Biochemist: A lysine sits among tyrosines on the helical surface of our target, a DUF86 domain-containing protein from Aquificota.

The target sequence is: MTNSLLFLEDMLFRTLSKEIEERHREVLALYSHDLEITNIANSIKRLCDHIFEIYKGIPDPSRKLDENLYSTLYYLLKDMSITLYDLTIAEGEQLYYVISSAYQKLNGAANLLERLML

The starting nanobody is: QVQLQESGGGLVQPGGSLRLSCAASGFTISGLAMYWVRQAPEKGLEWVSTIIDPNDRTYYKDSVKGRFTVSRDNAKNTLYLQMNSLKPEDAAQYYCATEKSPYSPSAYRGQGTQVTVSS

Predicted complex (target, then binder):
């Protein structure tokens, strides 16, 4: 019996999941021959899939009591979604900067998730 | 003060059209995901459509695809829902909603506007 606020927040996560899937597909289509970029995009996707599994495992009552976890999961998904978007729009030398940033963000997200799951 | 104000609802016959508006004040909608939900009598909330920055990508509930179009005008700070080929099952209170910030799972919601479909 989910209240309307929980419904609205769940729709934000579901929307972000759809967007990550679309952006991941777009990166793979643009860079089908680039193993480094496709590996980065796939690592982002796996991390996001893991975050969504954590999200699905949170009981509805706990969402009210653990807003720090809930907000952190959303932040990480959003940051990964933006990274995928940056890969779709970056050109020339900017692309190498985006790749470097993606590695740093992946490492940071993995570390943060490890601390949260303690 | 943050506010979402829906308008444009009304009574329409089956097959008719309506255009809903959602004017935002107290914050800027650019960069935020925005969506329409609806609630019919004795039913829970139902997602209808979402529009996402930066490319204004749109998503729709299957039963409204091809009939409804979500859009926004960032200069007017307003979200729209164009509803064509309306059916009796579309009758509901329609609410617009938005994330409170680009990185927050919390949402603002308006008070809604009523859509009634009857012959």
């Amino acid at each position: 019996m989910t209240n309307s606020l929980l419904f609205l927040e769940d729709m934000l996560f579901r929307t972000l999941s759809k967007e990550i899937e679309e952006r991941h597909r777009e990166v793979l289509a643009l860079y089908s021959h680039d193993l480094e970029i496709t590996n980065i995009a796939n690592s982002i996707k796996r991390l996001c899939d893991h975050i969504f599994e954590i999200y699905k495992g949170i009981p509805d009552p706990s969402r009210k009591l653990d807003e720090n976890l809930y907000s952190t999961l959303y932040y990480l998904l959003k940051d990964m979604s933006i990274t995928l978007y940056d890969l779709t729009i970056a050109e020339g030398e900017q692309l190498y900067y985006v790749i470097s940033s993606a590695y740093q963000k992946l490492n940071g997200a993995a570390n943060l998730l490890e601390r949260l799951m303690l | 003060q943050v506010q979402l104000q829906e308008s444009g609802g009304g009574l329409v016959q089956p097959g008719g059209s309506l255009r809903l508006s959602c004017a935002a004040s107290g914050f800027t909608i650019s960069g935020l995901a925005m969506y329409w939900v609806r609630q019919a009598p004795e039913k829970g909330l139902e997602w209808v459509s979402t529009i996402i920055d930066p490319n204004d990508r749109t998503y729709y509930k299957d039963s409204v695809k091809g009939r409804f179009t979500v859009s926004r005008d960032n200069a007017k700070n307003t979200l729209y829902l164009q509803m064509n080929s309306l059916k009796p099952e579309d009758a509901a209170q329609y609410y617009c909603a938005t994330e409170k910030s680009p990185y927050s799972p919390s949402a603002y919601r308006g008070q809604g506007t009523q859509v009634t479909v009857s012959s």

How do they meet?

Structural biologist: Every structure and binding effect here is predicted by computation, not measured at the bench. Numbering runs sequentially along each chain, without an antibody scheme. The nanobody's framework and CDR1 cover the target's hydrophobic F7, L8, M11 and L12. CDR2 faces its acidic E19, E22 and E26, and CDR3 reaches that lysine, K78.

Biochemist: What does P54→Y + N55→G do in CDR2?

Structural biologist: The modelled interface improves, and this becomes the parent sequence. Proline rests only against target Y85, whereas tyrosine also reaches E19, K78 and I82 and hydrogen-bonds to S81. Glycine grazes target R23 and Y85, where asparagine has no lasting contact. The larger ring plausibly helps, but the swaps come together, so neither gets sole credit.

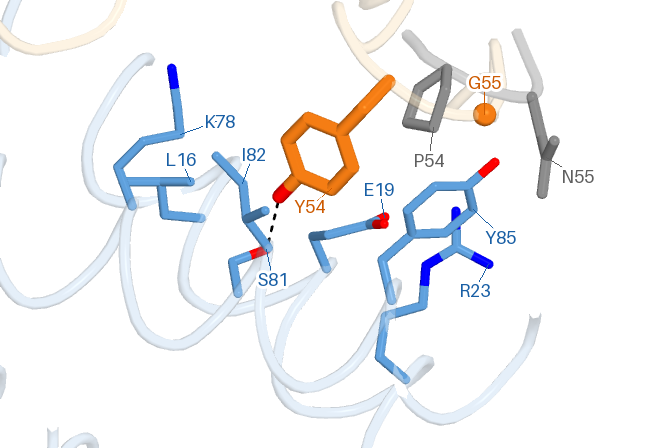
P54→Y + N55→G near target S81, I82 and Y85, with old side chains gray, new ones orange and target residues blue. Only one of the repeated predictions is pictured each time, with dashes for its possible hydrogen bonds; the text counts only contacts that most of the models share.

Biochemist: And Y35→F + P102→W, in CDR1 and CDR3?

Structural biologist: The pair is predicted to be harmless, but the parent sequence stays. Phenylalanine still lies against target L8 and L12, though it loses M11 and the hydrogen bond to L8's backbone. Tryptophan gives up proline's backbone bond to target K78. A new contact between binder A97 and target L8 may partly compensate.

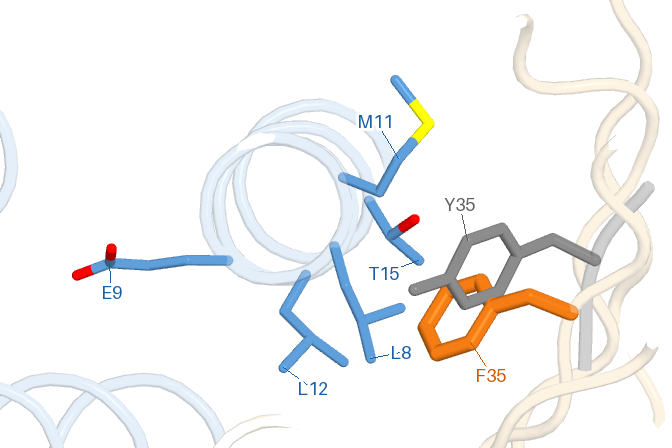
Y35→F beside target L8, M11 and L12.

Biochemist: What about E99→L in CDR3?

Structural biologist: That design is expected to be a far weaker binder. Glutamate touches target L12, hydrogen-bonds to Y74 and forms a salt bridge with K78. Leucine can make neither polar interaction, which probably explains the loss, although the nanobody cannot be placed reliably enough to describe new contacts.

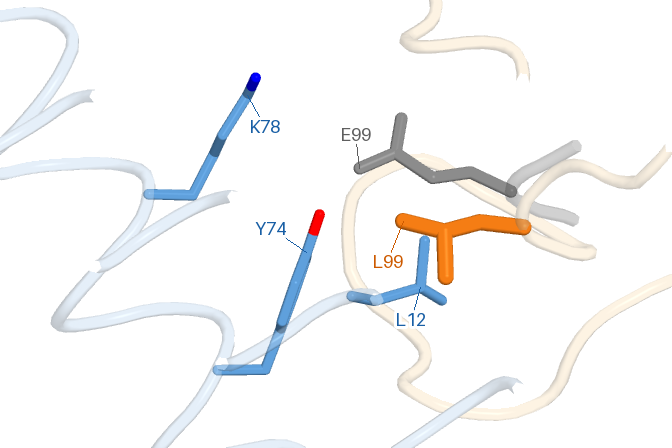
E99→L with target L12, Y74 and K78.

Biochemist: How does I52→A + D53→Q fare in CDR2?

Structural biologist: It is predicted to be helpful, and both swaps carry forward. Alanine gives up isoleucine's packing against target T15 and E19. Glutamine trades aspartate's salt bridge with target K78 for glancing contacts. Those losses hardly explain a gain, but binder D56 now pairs with target R23, so the loop may settle more favorably.

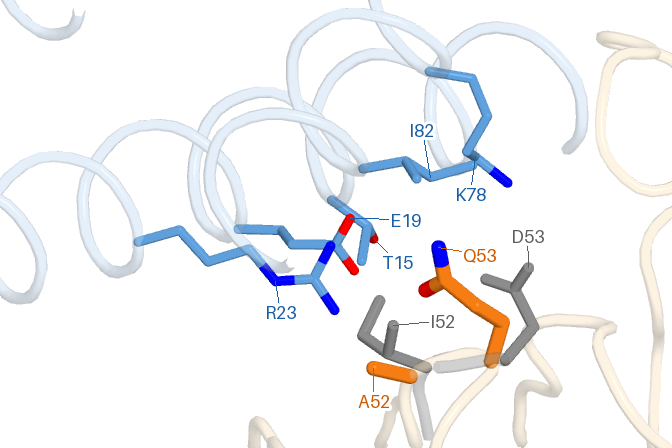
I52→A + D53→Q near target T15, E19, R23 and K78.

Biochemist: Suppose CDR2 and CDR3 change together, with R57→Y + Y103→L?

Structural biologist: The modelled interface deteriorates sharply. Tyrosine at 57 meets target E22 and R23 and hydrogen-bonds to E26, but arginine's salt bridges to both glutamates disappear. Leucine at 103 keeps only target Y75, where the ring also covers K78 and I82, and binder P102 loses its backbone bond. Either swap could be responsible.

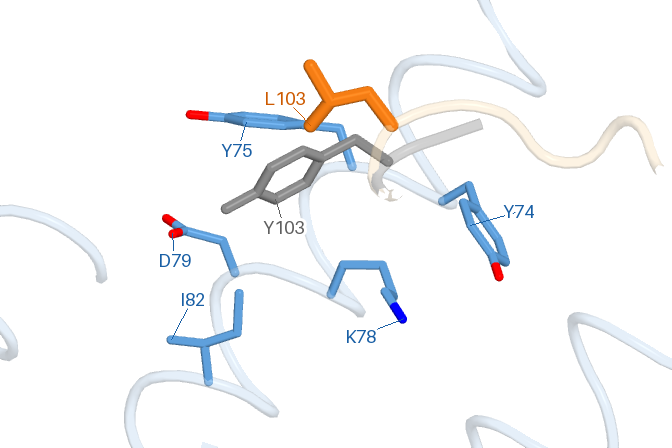
Y103→L facing target Y75, K78 and I82.

Biochemist: What happens with Y103→R alone?

Structural biologist: It is predicted to be very harmful to this parent sequence. Arginine finds no stable partner, so the packing against target Y75, K78 and I82 goes unreplaced. Here a flexible, charged chain seems unable to stand in for the ring.

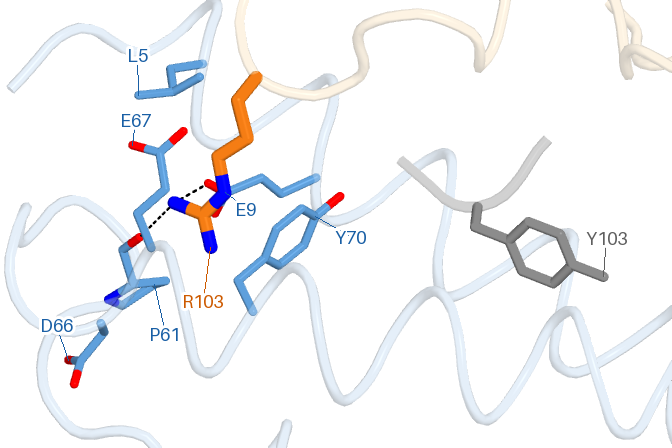
Y103→R, with the old binder overlaid on the new pose, near target E9, D66, E67 and Y70.

Biochemist: And S106→K, further along CDR3?

Structural biologist: A weaker binder is expected. Serine only brushes target L12, while lysine forms a salt bridge with E9. However, binder P105 loses target F13. The new charge pair may not repay the cost of disturbing the loop.

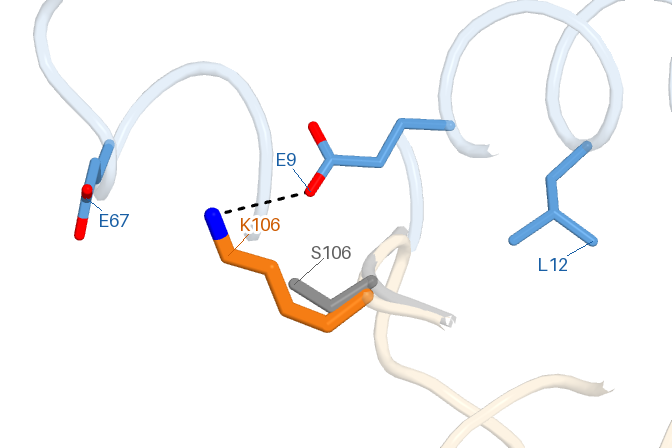
S106→K near target E9, L12 and E67.

Biochemist: Next door, what does A107→V do?

Structural biologist: This swap is predicted to be helpful and joins the parent sequence. Alanine reaches only target L8, whereas valine spans L8 and L12. Its extra methyl groups probably fill out the hydrophobic patch, even though binder Y35 slips off target T15 and binder P105 off F13.

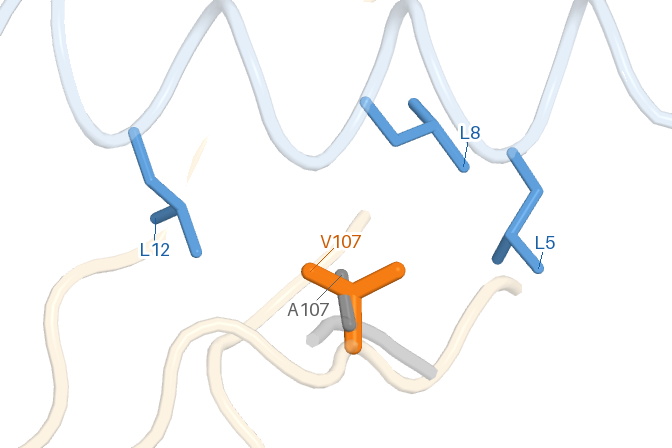
A107→V beside target L5, L8 and L12.

Biochemist: How about Y54→F + E99→M?

Structural biologist: The design is expected to be a much weaker binder. Either ring at 54 rests on target Y85. Methionine lies against target L12 and Y74 but lacks glutamate's hydrogen bond to Y74 and salt bridge to K78. That points toward position 99, though the pair does not isolate it.

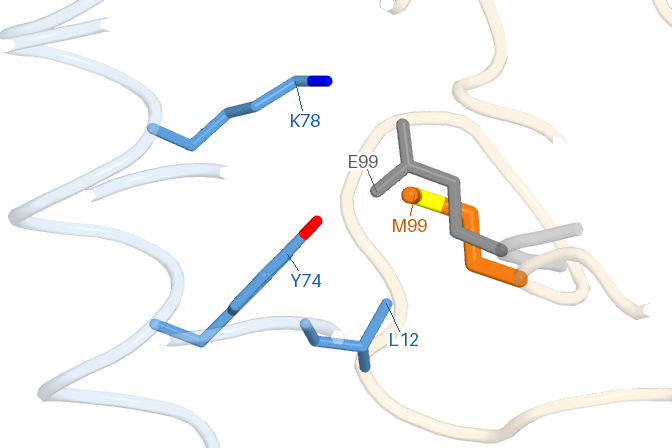
E99→M among target L12, Y74 and K78.

Biochemist: What comes of Y35→F + P102→V?

Structural biologist: The modelled interface holds about level, and the parent sequence is retained. The ring at 35 exchanges target M11 for L8 while keeping L12. Valine preserves the bond to target K78, which uses the binder's backbone and so need not depend on proline.

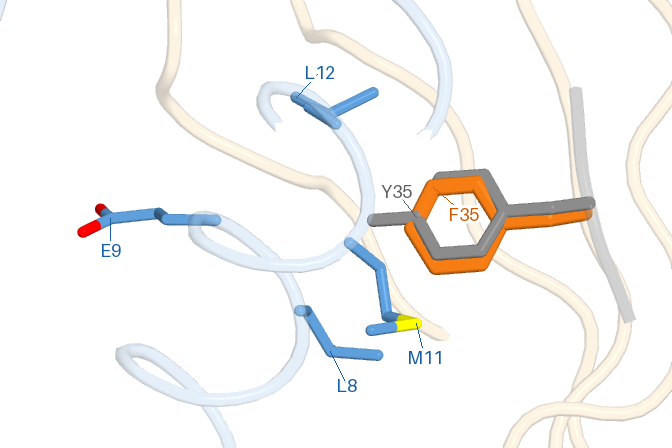
Y35→F with target L8, E9, M11 and L12.

Biochemist: What does Y103→R do with V107 in place?

Structural biologist: Here it is predicted to be harmless, though it is not adopted. Arginine loses target I82 but lies along Y75, K78 and D79 as tyrosine does, adding a salt bridge to D79 despite the like charge of target K105 nearby. Arginine apparently serves when it occupies the ring's site. The contacts don't explain why it does so only in this background.

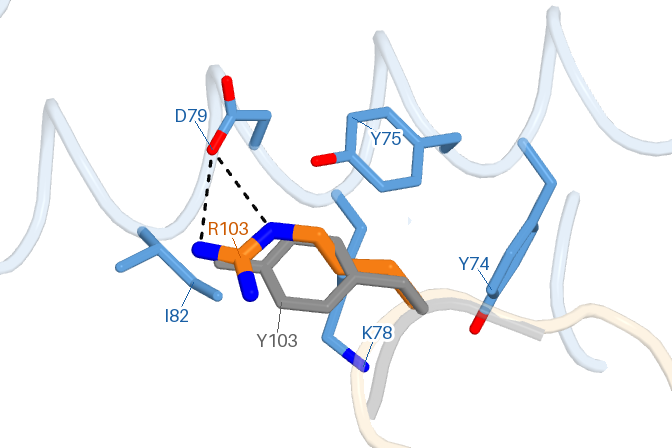
Y103→R beside target Y75, K78, D79 and I82.

Biochemist: And E99→L on this parent sequence?

Structural biologist: Again, a far weaker binder is expected. Glutamate's links to target Y74 and K78 are lost, and no trustworthy arrangement of the complex emerges. A hydrophobic side chain appears ill suited to these polar partners.

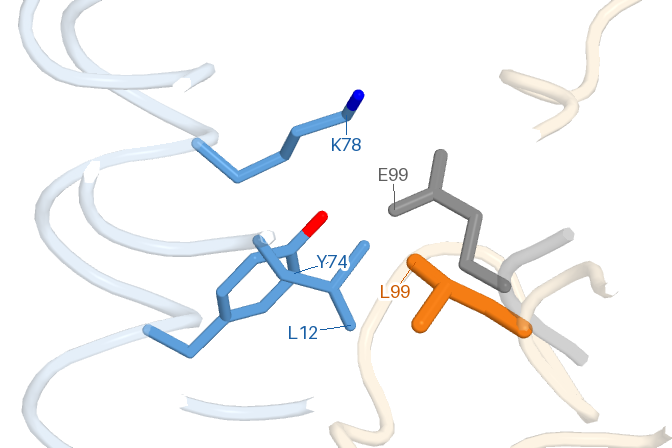
E99→L near target L12, Y74 and K78.

Biochemist: Within CDR3, what about Y103→G + S106→L?

Structural biologist: Together they are predicted to be very harmful. Glycine merely skims target Y75, leaving the ring's site vacant, and neither serine nor leucine at 106 holds a contact. Binder P102 and P105 also lose their grip on target K78 and Y74, respectively. Lost packing and a floppier loop are plausible causes.

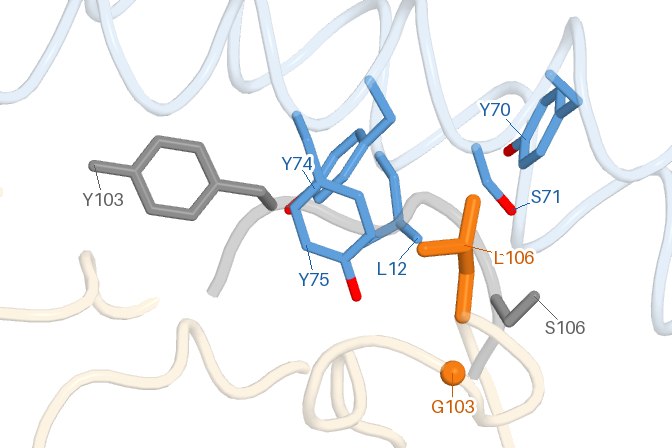
Y103→G + S106→L, with the old binder overlaid on the new pose, near target L12, Y74 and Y75.

Biochemist: What if A52→I restores the starting residue in CDR2?

Structural biologist: The design is expected to be a stronger binder and becomes the parent sequence. Alanine scarcely reaches target E19 and R23, while isoleucine sits against E19, and binder Y35 regains target T15. A few neighboring contacts lapse, but the bulk seems useful. This suggests the earlier paired gain owes more to Q53 than to alanine.

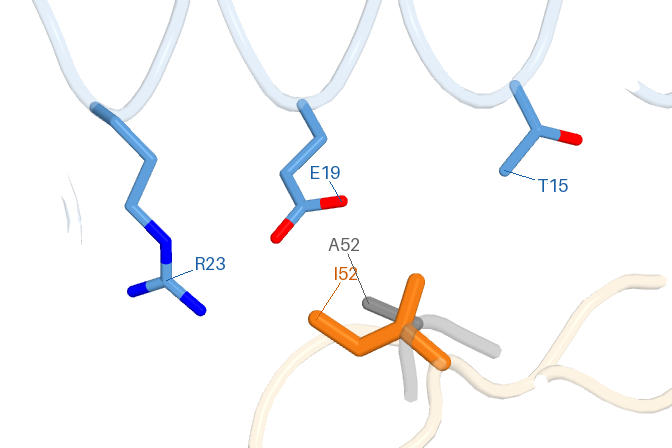
A52→I beside target T15, E19 and R23.

Biochemist: How does CDR3 take S104→Y + P105→N?

Structural biologist: The modelled interface deteriorates. Tyrosine loses even serine's faint contacts with target L12 and Y74. Asparagine leaves proline's seat on target S71 and Y74 and just grazes E67. Binder P102 also loses its bond to target K78, so proline may help shape the loop.

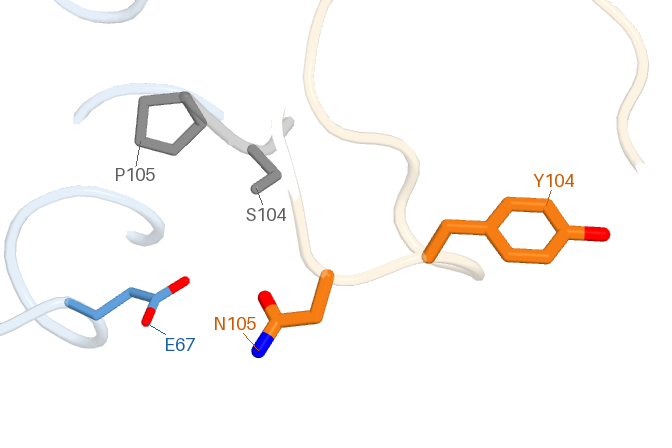
S104→Y + P105→N, with the old binder overlaid on the new pose, near target E67.

Biochemist: And S104→W + P105→Y?

Structural biologist: Predicted binding is about unchanged, so the parent sequence stands. Tryptophan leans on target S71, while tyrosine keeps proline's partners, S71 and Y74, and adds E9, F13 and Y70. Proline thus seems replaceable when that surface stays covered, although the extra contacts bring no clear gain.

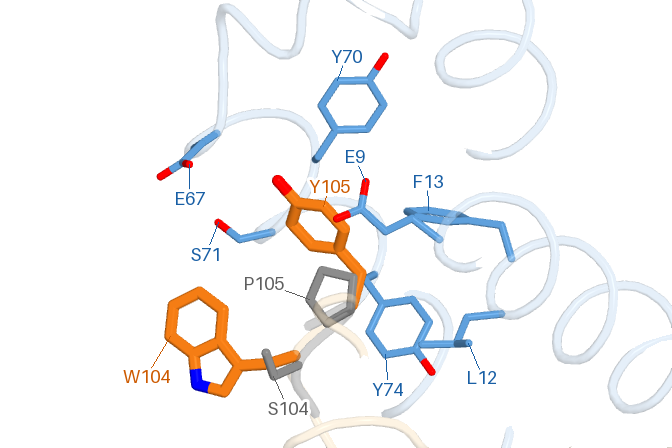
S104→W + P105→Y among target E9, F13, Y70, S71 and Y74.

Biochemist: Which design ranks highest overall?

Structural biologist: The one carrying D53→Q + P54→Y + N55→G + A107→V. It is expected to be a far stronger binder than the start, with moderate confidence in its modelled interface.

Its sequence is: QVQLQESGGGLVQPGGSLRLSCAASGFTISGLAMYWVRQAPEKGLEWVSTIIQYGDRTYYKDSVKGRFTVSRDNAKNTLYLQMNSLKPEDAAQYYCATEKSPYSPSVYRGQGTQVTVSS

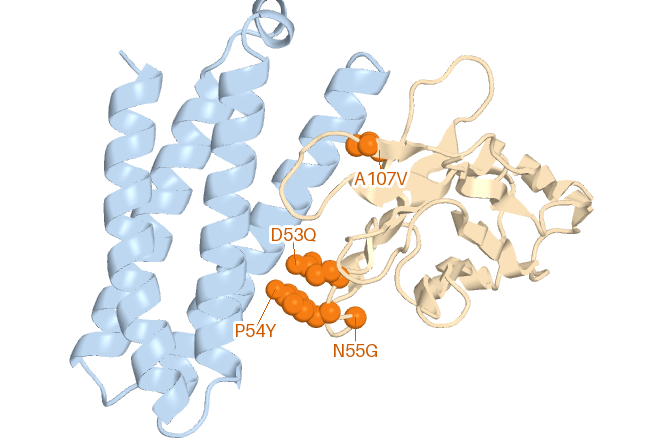
The final complex, with the target pale blue, the binder pale orange and side chains that differ from the start as orange spheres.

Biochemist: So what does this target want from a binder?

Structural biologist: Around target K78, the predictions favor glutamate at binder position 99, which bridges to the lysine and bonds to Y74, and tyrosine at 103 lying across Y75, K78, D79 and I82. They favor hydrophobic cover for target F7, L8, M11 and L12, supplied by an aromatic ring at 35, framework V37, L45 and W47, and valine at 107.

In CDR2, they favor isoleucine at 52 against target E19 and the Q53, Y54, G55 combination, with its ring on target Y85. Binder D56 and R57 supply complementary charges, the first for target R23 and the second for E22 and E26.

They argue against hydrophobic replacements at 99, lysine at 106, and designs that shrink 103 or pull 105 away from target S71 and Y74. Arginine at 103 is unreliable, and added bulk or a new salt bridge does not by itself ensure stronger predicted binding.